A tryptophan on a helical face, with a phenylalanine about three turns along, was the most distinctive residue of this site. The target was a chemotaxis protein from Caulobacterales, possibly a single domain of it, and the binder was a 91-residue minibinder. Binding was never measured; all structures and outcomes here were computed.

Target sequence: MSIHTQAEDTLQASVATTFGVLAWEMELAGARCIFLDSIIGEMMKSVPEDKREALVEGMHTVDLLSQQLTSLSAFARRMSGTIADDVSASVGHALGDITLGALADRMCSALGGEERGVNDREEAGDLDLF

Starting binder: SNKALADVVIELYRRTGEPRYRQILVGLAEQIIAKHGRGEVLSPEEREIARSILHTLSPEALETVLANAEKALTPEQFERFKELFYELLAQ

Predicted structure:
């Protein structure tokens, strides 16, 4: 516990790599929004016409979120390609701010840290959908 | 499922051609095949998702997948990436 916590607190990572990791996570979240929008569209077919207005509004909101996430991903990917690989920053405290454990583990691993709870989170091919 | 998500994005890209779907598909292919480059074992589902994406992408987008992977991986890992990339594309 304490050794793991201390390593995270002092973890250094390339800023370029950090932007690349962020770009991927935002892109994946955008894909989840697209999938959710598809689900809502299918459910629309089973909803009485007088109740569809809320679902249409939900679909528009999800589509906006998807576009925001993919746009932010593109921005982060550009920053990753622009910043020199030898620029680094401490990321341990920032990783500690992430409350979703699977996300924190993926980012920690991608940034050169040690994952916790391998058995609870290991799923080959799992992209963490919903 | 991961397959359901990928299939939705593939269908939307084929139907509309919108860049945001292409961007997602490029990222998914890169990330899945990169697991193999790093020595991880891919599930049959992951291999099929990657194969389906590669057969959907234009030659330009395929080059983007390779370029992104080359930047993200060591030379040895990238050689393994390329082996699977071309294997899946040939299927």
């Amino acid at each position: 516990m304490s050794i793991h916590t201390q390593a995270e607190d002092t973890l250094q990572a390339s800023v370029a790599t950090t932007f690349g990791v962020l770009a991927w996570e935002m892109e994946l979240a955008g894909a989840r929004c697209i999938f959710l929008d598809s689900i809502i569209g299918e459910m629309m077919k089973s909803v009485p016409e007088d109740k569809r207005e809320a679902l249409v509004e939900g679909m528009h909101t999800v589509d906006l979120l998807s576009q925001q996430l993919t746009s932010l991903s593109a921005f982060a990917r550009r920053m990753s390609g622009t910043i020199a690989d030898d620029v680094s920053a401490s990321v341990g405290h920032a990783l500690g701010d992430i409350t979703l454990g699977a996300l924190a583990d993926r980012m920690c691993s991608a940034l050169g840290g040690e994952e916790r709870g391998v058995n609870d989170r290991e799923e080959a091919g799992d992209l963490d959908l919903f | 499922s991961n397959k359901a998500l990928a299939d939705v994005v593939i269908e939307l890209y084929r139907r509309t051609g919108e860049p945001r779907y292409r961007q997602i598909l490029v990222g998914l292919a890169e990330q899945i095949i990169a697991k193999h480059g790093r020595g991880e074992v891919l599930s049959p589902e992951e291999r099929e998702i990657a194969r389906s994406i590669l057969h959907t992408l234009s030659p330009e987008a395929l080059e983007t997948v390779l370029a992104n992977a080359e930047k993200a991986l060591t030379p040895e890992q990238f050689e393994r990436f390329k082996e699977l990339f071309y294997e899946l594309l040939a299927q």

In the starting model, the binder's first helix laid Ala4, Leu5 and Val8 against target Phe35. Its second helix set Ile24 among target Glu27, Ala31 and Thr70, and reached target Trp24 with Leu28 and Gln31. This design served as the current lead until a candidate outranked it.

## Candidate 1: Y21L and I24R

The Y21L/I24R variant was predicted to leave the binder less able to bind. On helix 2, Tyr21 had rested against target Ile34, and Ile24 against target Glu27, Ala31 and Thr70. The variant could not be placed reliably. Arginine may have been too long and polar beside Ala31, but losing the aromatic ring could also have mattered.

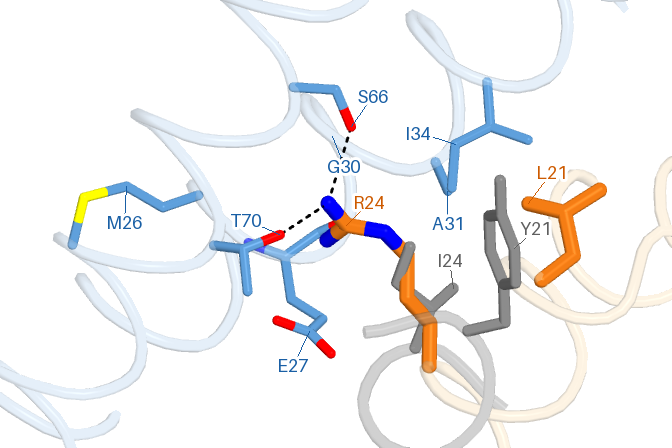
Y21L and I24R near target Glu27, Ala31, Ile34 and Thr70, with old side chains gray, new ones orange and target residues blue. Each close-up shows one of several predicted models, with close polar atoms joined by dashes; a bond that most other predictions lack is treated as absent in the text.

## Candidate 2: A4L

A4L, in helix 1, disfavored binding in the prediction. Alanine had sat directly against target Phe35, and with leucine no dependable arrangement emerged. Probably there was room beside the ring for a methyl group and little more.

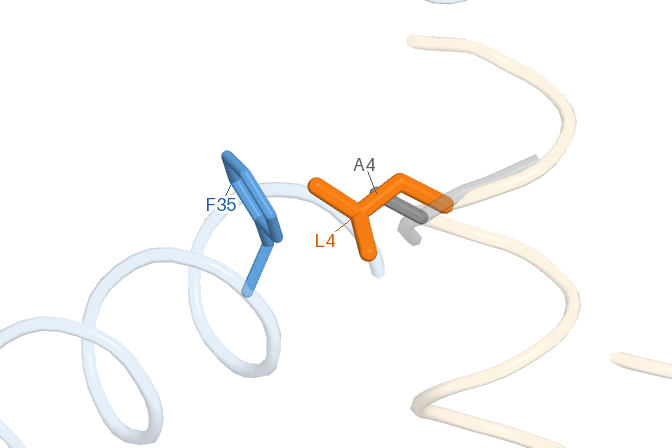
A4L beside target Phe35.

## Candidate 3: V8I and E46T

Introducing V8I and E46T lowered the predicted affinity. Binder Val8 had touched target Phe35 and Ser38, while Glu46 on helix 3 lay against target Gly125. The variant's docking was uncertain. An extra carbon might have crowded Phe35, though the two changes could not be judged separately.

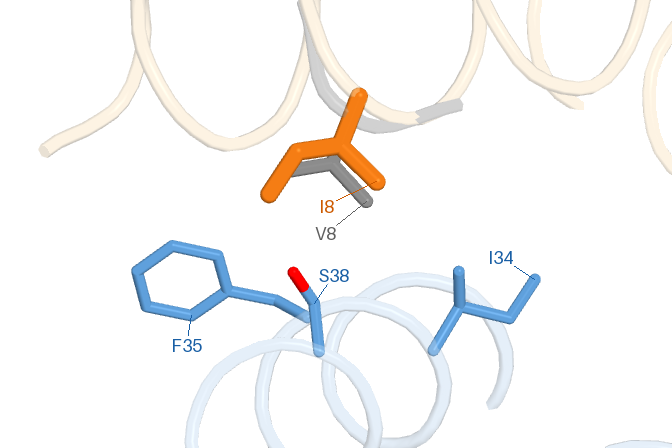
V8I with target Ile34, Phe35 and Ser38.

## Candidate 4: Q31G

The Q31G variant was expected to bind less well. Gln31 on helix 2 had leaned on target Trp24, and the glycine version found no convincing fit. Glycine offers no side chain to cover the indole and tends to loosen helices, either of which could explain the loss.

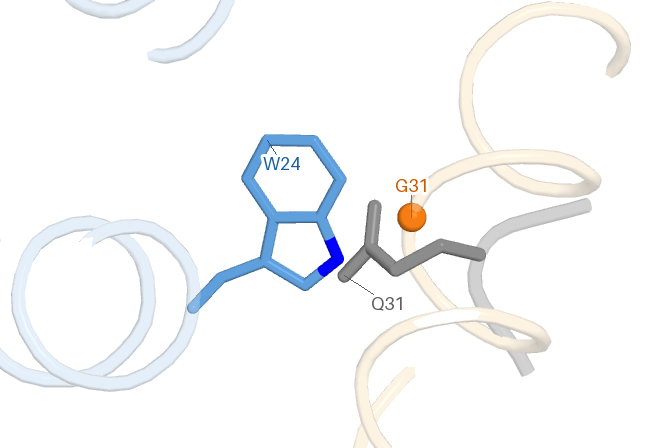
Q31G beside target Trp24.

## Candidate 5: L12I and E30R

Together, L12I and E30R were computed to disfavor binding. Leu12 on helix 1 had only grazed target Ile34, as Glu30 on helix 2 had target Arg77. No trustworthy complex resulted. Repulsion between arginines was a plausible cause, as was isoleucine's weaker preference for helices.

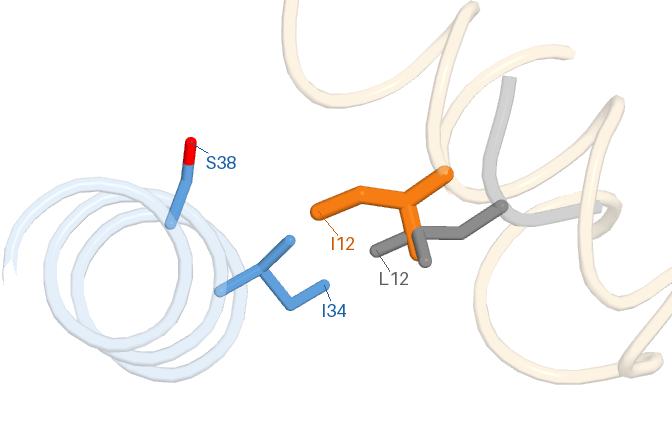
L12I near target Ile34 and Ser38.

## Candidate 6: L5I and I24T

Introducing L5I and I24T reduced the modelled affinity. Binder Leu5 had nestled among target Ala31, Arg32 and Phe35, with binder Ile24 also meeting Ala31. The new contacts could not be assigned with confidence. Earlier branching at position 5, or a smaller, more polar residue at 24, may have spoiled this shared packing.

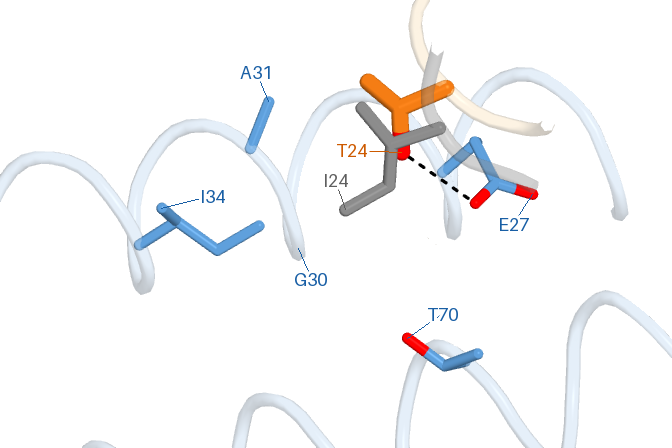
I24T among target Glu27, Gly30, Ala31, Ile34 and Thr70.

## Candidate 7: L5M

The L5M variant was predicted to be better able to bind. Methionine kept leucine's contacts with target Ala31, Arg32 and Phe35 and also reached Phe130 at the target's C terminus, presumably because it is longer and more flexible.

The binder shifted, so that its Ile32 also met Phe130 and its Asn2 hydrogen-bonded to target Arg32. It gave up a salt bridge from Arg20 to target Asp63 and a backbone hydrogen bond from Ile24 to target Glu27. L5M was carried forward.

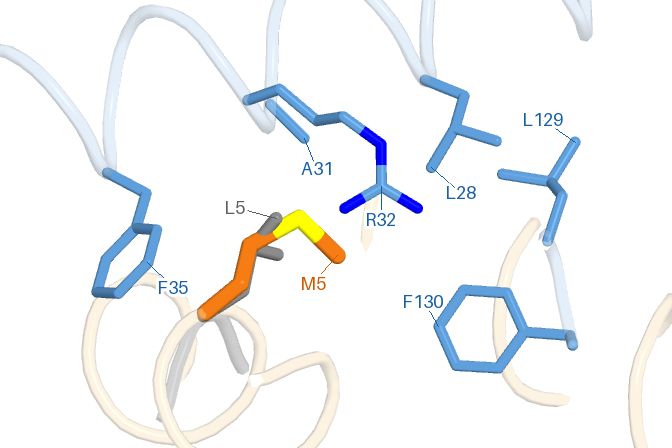
L5M among target Ala31, Arg32, Phe35 and Phe130.

## Candidate 8: Q23Y and I24N

Q23Y and I24N, adjacent on helix 2, strongly disfavored binding in the model. Both original residues had contacted target Glu27, and Ile24 also covered target Ala31. The variant had no reliable placement. This was the third polar replacement of Ile24 to fare worse, suggesting a need for hydrophobic packing, although each came with another change.

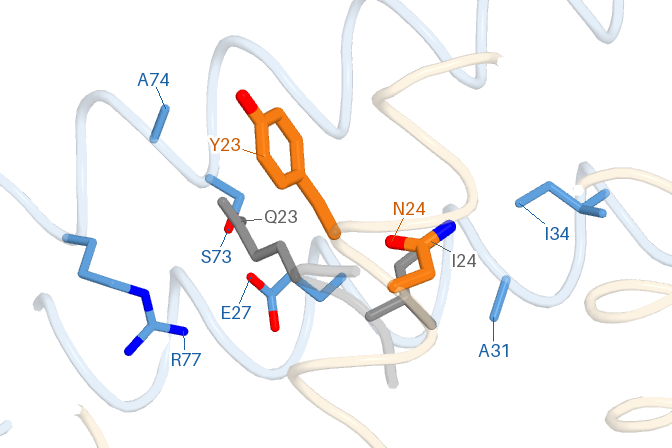
Q23Y and I24N near target Glu27, Ala31, Ser73 and Arg77.

## Candidate 9: G27Y and Q31R

Introducing G27Y and Q31R sharply lowered the expected affinity. On helix 2, Gly27 had brushed target Trp24 and Glu27, and Gln31 had lain against the same tryptophan. The model could not settle on a complex. Tyrosine may have lacked room where the helices approached, or arginine may have suited the nearby target arginines poorly.

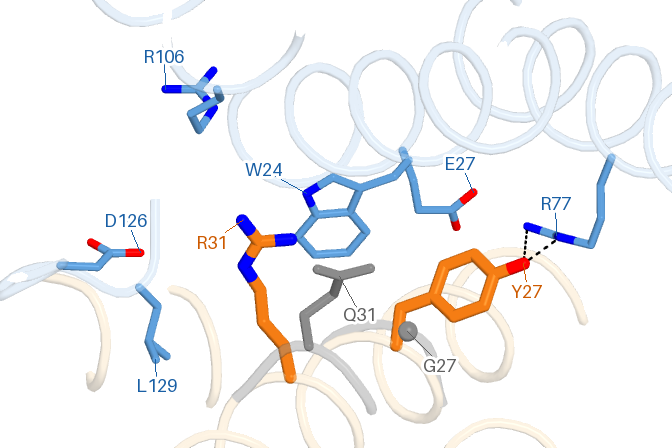
G27Y and Q31R near target Trp24, Glu27, Arg77 and Arg106.

## Candidate 10: V26Y and E40K

The V26Y/E40K variant was computed to bind better. Position 26 on helix 2 made no consistent target contact before or after. In a binder loop, Lys40 formed a salt bridge with target Glu115, where Glu40 had lacked a steady partner, while binder Asn2 lost its hydrogen bond to target Arg32. The charge reversal was the more visible explanation, but it was never tested alone. Both changes joined the current lead.

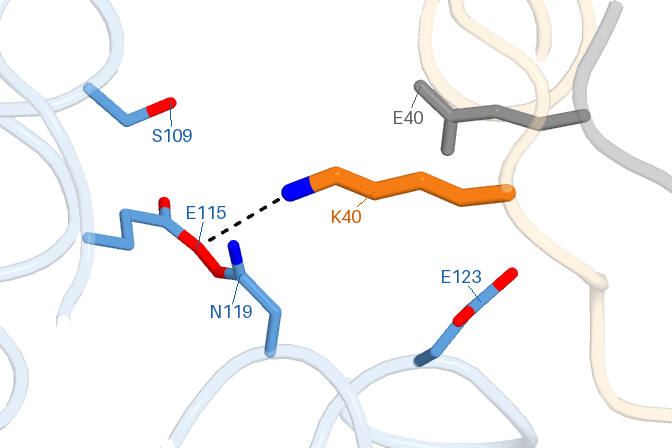
E40K near target Ser109, Glu115, Asn119 and Glu123.

## Candidate 11: A72M

A72M, in helix 4, had an essentially neutral influence on predicted binding. Neither alanine nor methionine held a lasting contact with the target, so the extra length apparently had nothing to engage in this setting. The current lead stayed as it was.

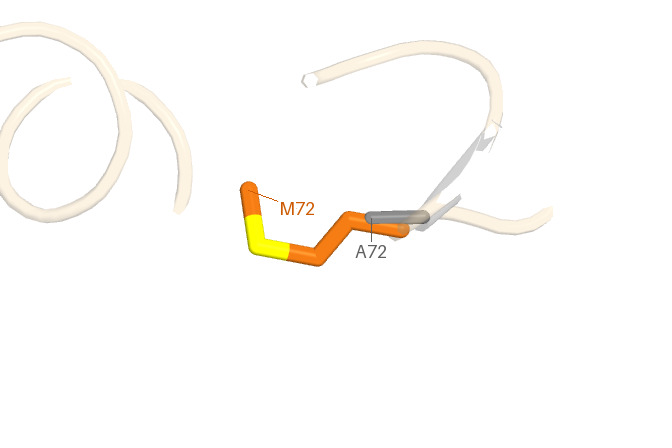
A72M, with no target residue near enough to be drawn.

## Candidate 12: M5L

Introducing M5L lowered the computed affinity. Restored leucine still met target Ala31, Arg32 and Phe35 but no longer reached Phe130. The reversal supported the idea that methionine's advantage lay in its reach, and Met5 stayed.

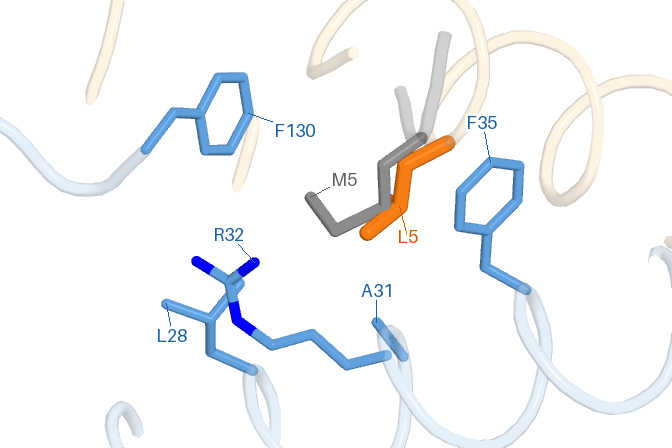
M5L with target Ala31, Arg32, Phe35 and Phe130.

## Candidate 13: V8E

The V8E variant was predicted to be far less able to bind. Valine had fitted against target Phe35 and Ser38, and glutamate left the docking unresolved. Pressing a carboxylate against an aromatic ring would probably cost it water without supplying a compensating charge.

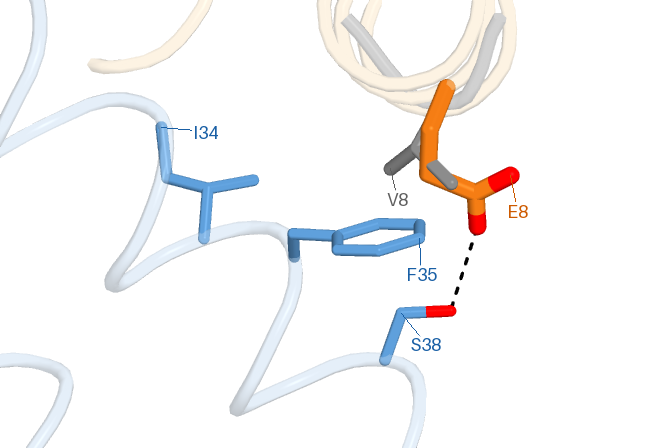
V8E beside target Ile34, Phe35 and Ser38.

## Candidate 14: S1L

S1L, at the binder's N terminus, was modelled as strongly disfavoring binding. Serine had skimmed target Phe35, and leucine only skimmed target Arg32. The binder moved, and its Asn2 and Leu28 came off target Phe130, while its Arg20 gained contact with target Thr70 and its Gln23 a hydrogen bond to target Glu27. Leucine's own contacts explained little, so the cost may have come from the rearrangement.

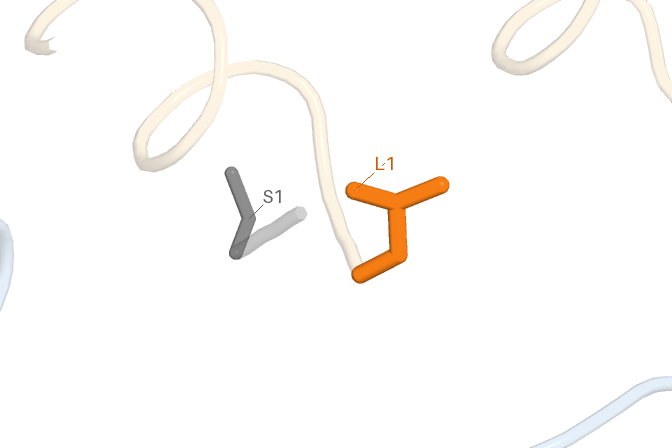
S1L, with the old binder overlaid on the new pose and no target residue near enough to be drawn.

## Candidate 15: L12K

Introducing L12K raised the predicted affinity. Where leucine had hardly reached target Ile34 from helix 1, lysine lay properly against it. Lysine's methylene chain can cover a hydrophobic neighbor while its amine stays in water, which may have suited this edge of the interface. The change was kept.

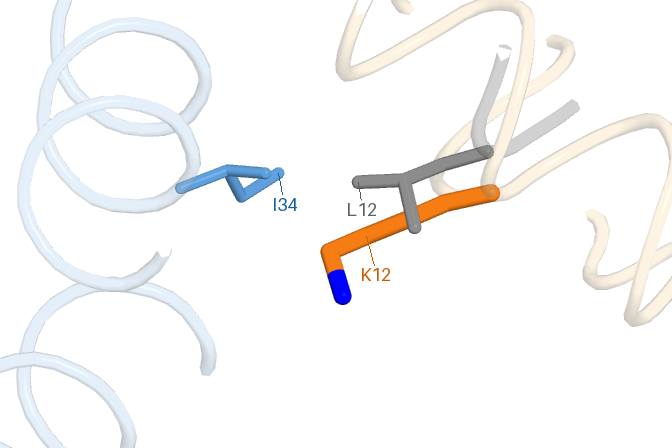
L12K beside target Ile34.

## Candidate 16: S1V

The S1V variant was expected to bind far less well. Serine's glancing contact with target Phe35 gave way to a hydrogen bond between the backbones of Val1 and target Leu127. The binder shifted, bringing its Ile24 onto target Glu27 and its Glu46 onto Leu127, but its Leu28 again left target Phe130. Both hydrophobic replacements of Ser1 shared that loss, which hinted that it mattered more than the gains.

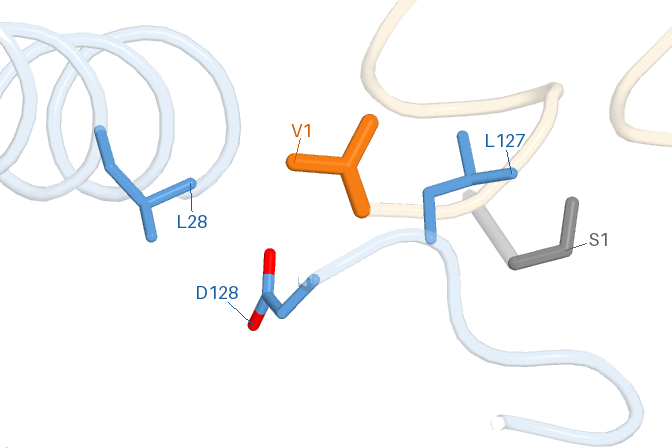
S1V near target Leu28, Leu127 and Asp128, with the old binder overlaid on the new pose.

## Candidate 17: E46M and A72M

E46M and A72M together favored binding in the prediction. Binder Glu46 had sat near the like charge of target Asp126, whereas Met46 rested on target Phe130. Met72, replacing an alanine with no regular contact, spread across target Thr17, Gly20, Val21 and Trp24.

Elsewhere, binder Val9 picked up target Ala31 and Ile34, binder Gln23 traded contact with target Arg77 for a hydrogen bond to the backbone of target Thr70, and binder Leu28 left Trp24. Since A72M alone had been neutral in an earlier lead, relieving the repulsion may have let helix 4 engage, but E46M was never tried alone. Both were carried forward.

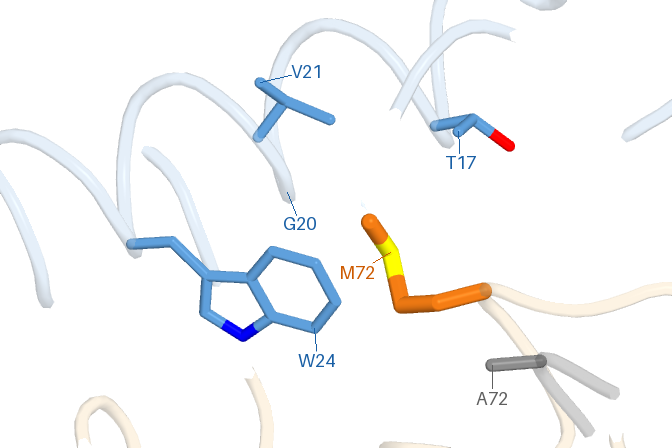
A72M with target Thr17, Gly20, Val21 and Trp24.

## Candidate 18: Q31F

Introducing Q31F kept the modelled affinity about the same. Glutamine had both touched target Trp24 and hydrogen-bonded to its backbone. Phenylalanine lost that bond, kept the packing and added target Leu28 and Arg106. Binder Gln23 gained a hydrogen bond to target Glu27 and binder Ile24 met target Ile34, while binder Lys35 lost its bond to the backbone of target Phe130. Gains and losses seemed to cancel, and the change was not kept.

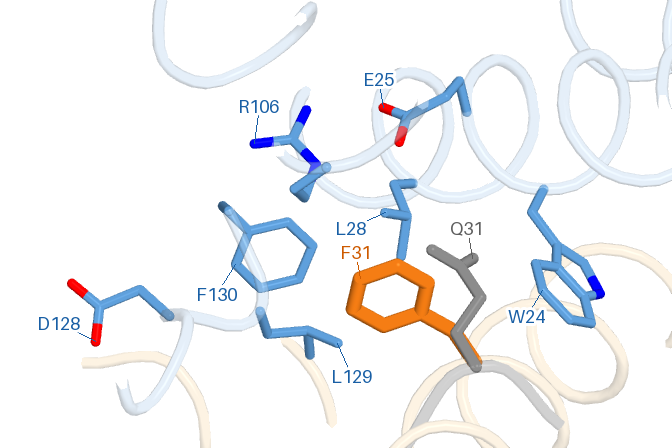
Q31F near target Trp24, Leu28, Arg106 and Phe130.

## The final design

Candidate 17 was the best overall and ranked far above the start, with a confidently predicted interface. It carried L5M, L12K, V26Y, E40K, E46M and A72M.

Final binder: SNKAMADVVIEKYRRTGEPRYRQILYGLAEQIIAKHGRGKVLSPEMREIARSILHTLSPEALETVLANAEKMLTPEQFERFKELFYELLAQ

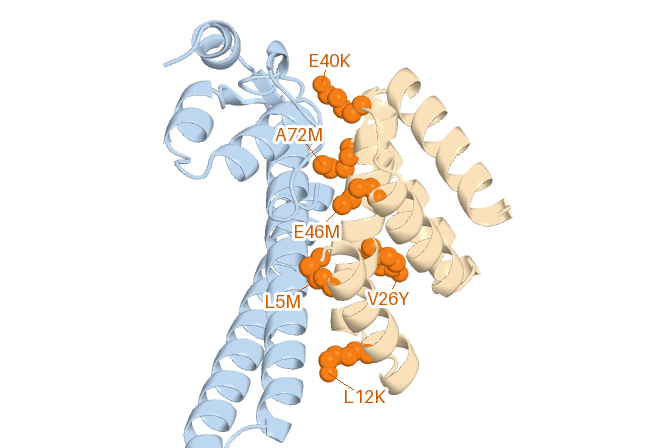
The final complex, with the target pale blue, the binder pale orange and side chains that differ from the start as orange spheres.

## What the target wants

Along helix 1, the predictions favored compact nonpolar residues at positions 4 and 8 against target Phe35, a flexible methionine at 5, and Val9 and a long lysine at 12 against target Ile34. On helix 2, the best model retained hydrophobic Tyr21 and Ile24, flanked by salt bridges from Arg20 to target Asp63 and from Glu30 to target Arg77.

Target Trp24 was covered partly by position 31, where glutamine and phenylalanine did about equally well, and by Met72. Target Phe130 was finally held by binder Leu28, Ile32 and Met46, and no longer by Met5. Replacing the binder's glutamates at 40 and 46, near the target's acidic tail, accompanied predicted gains, each time alongside another change.

The predictions argued against bulk at position 4, negative charge at 8, glycine at 31 and hydrophobic residues at 1. Less certainly, because the changes came in pairs, they also disfavored polar residues at 24, a large ring at 27 and positive charge at 30.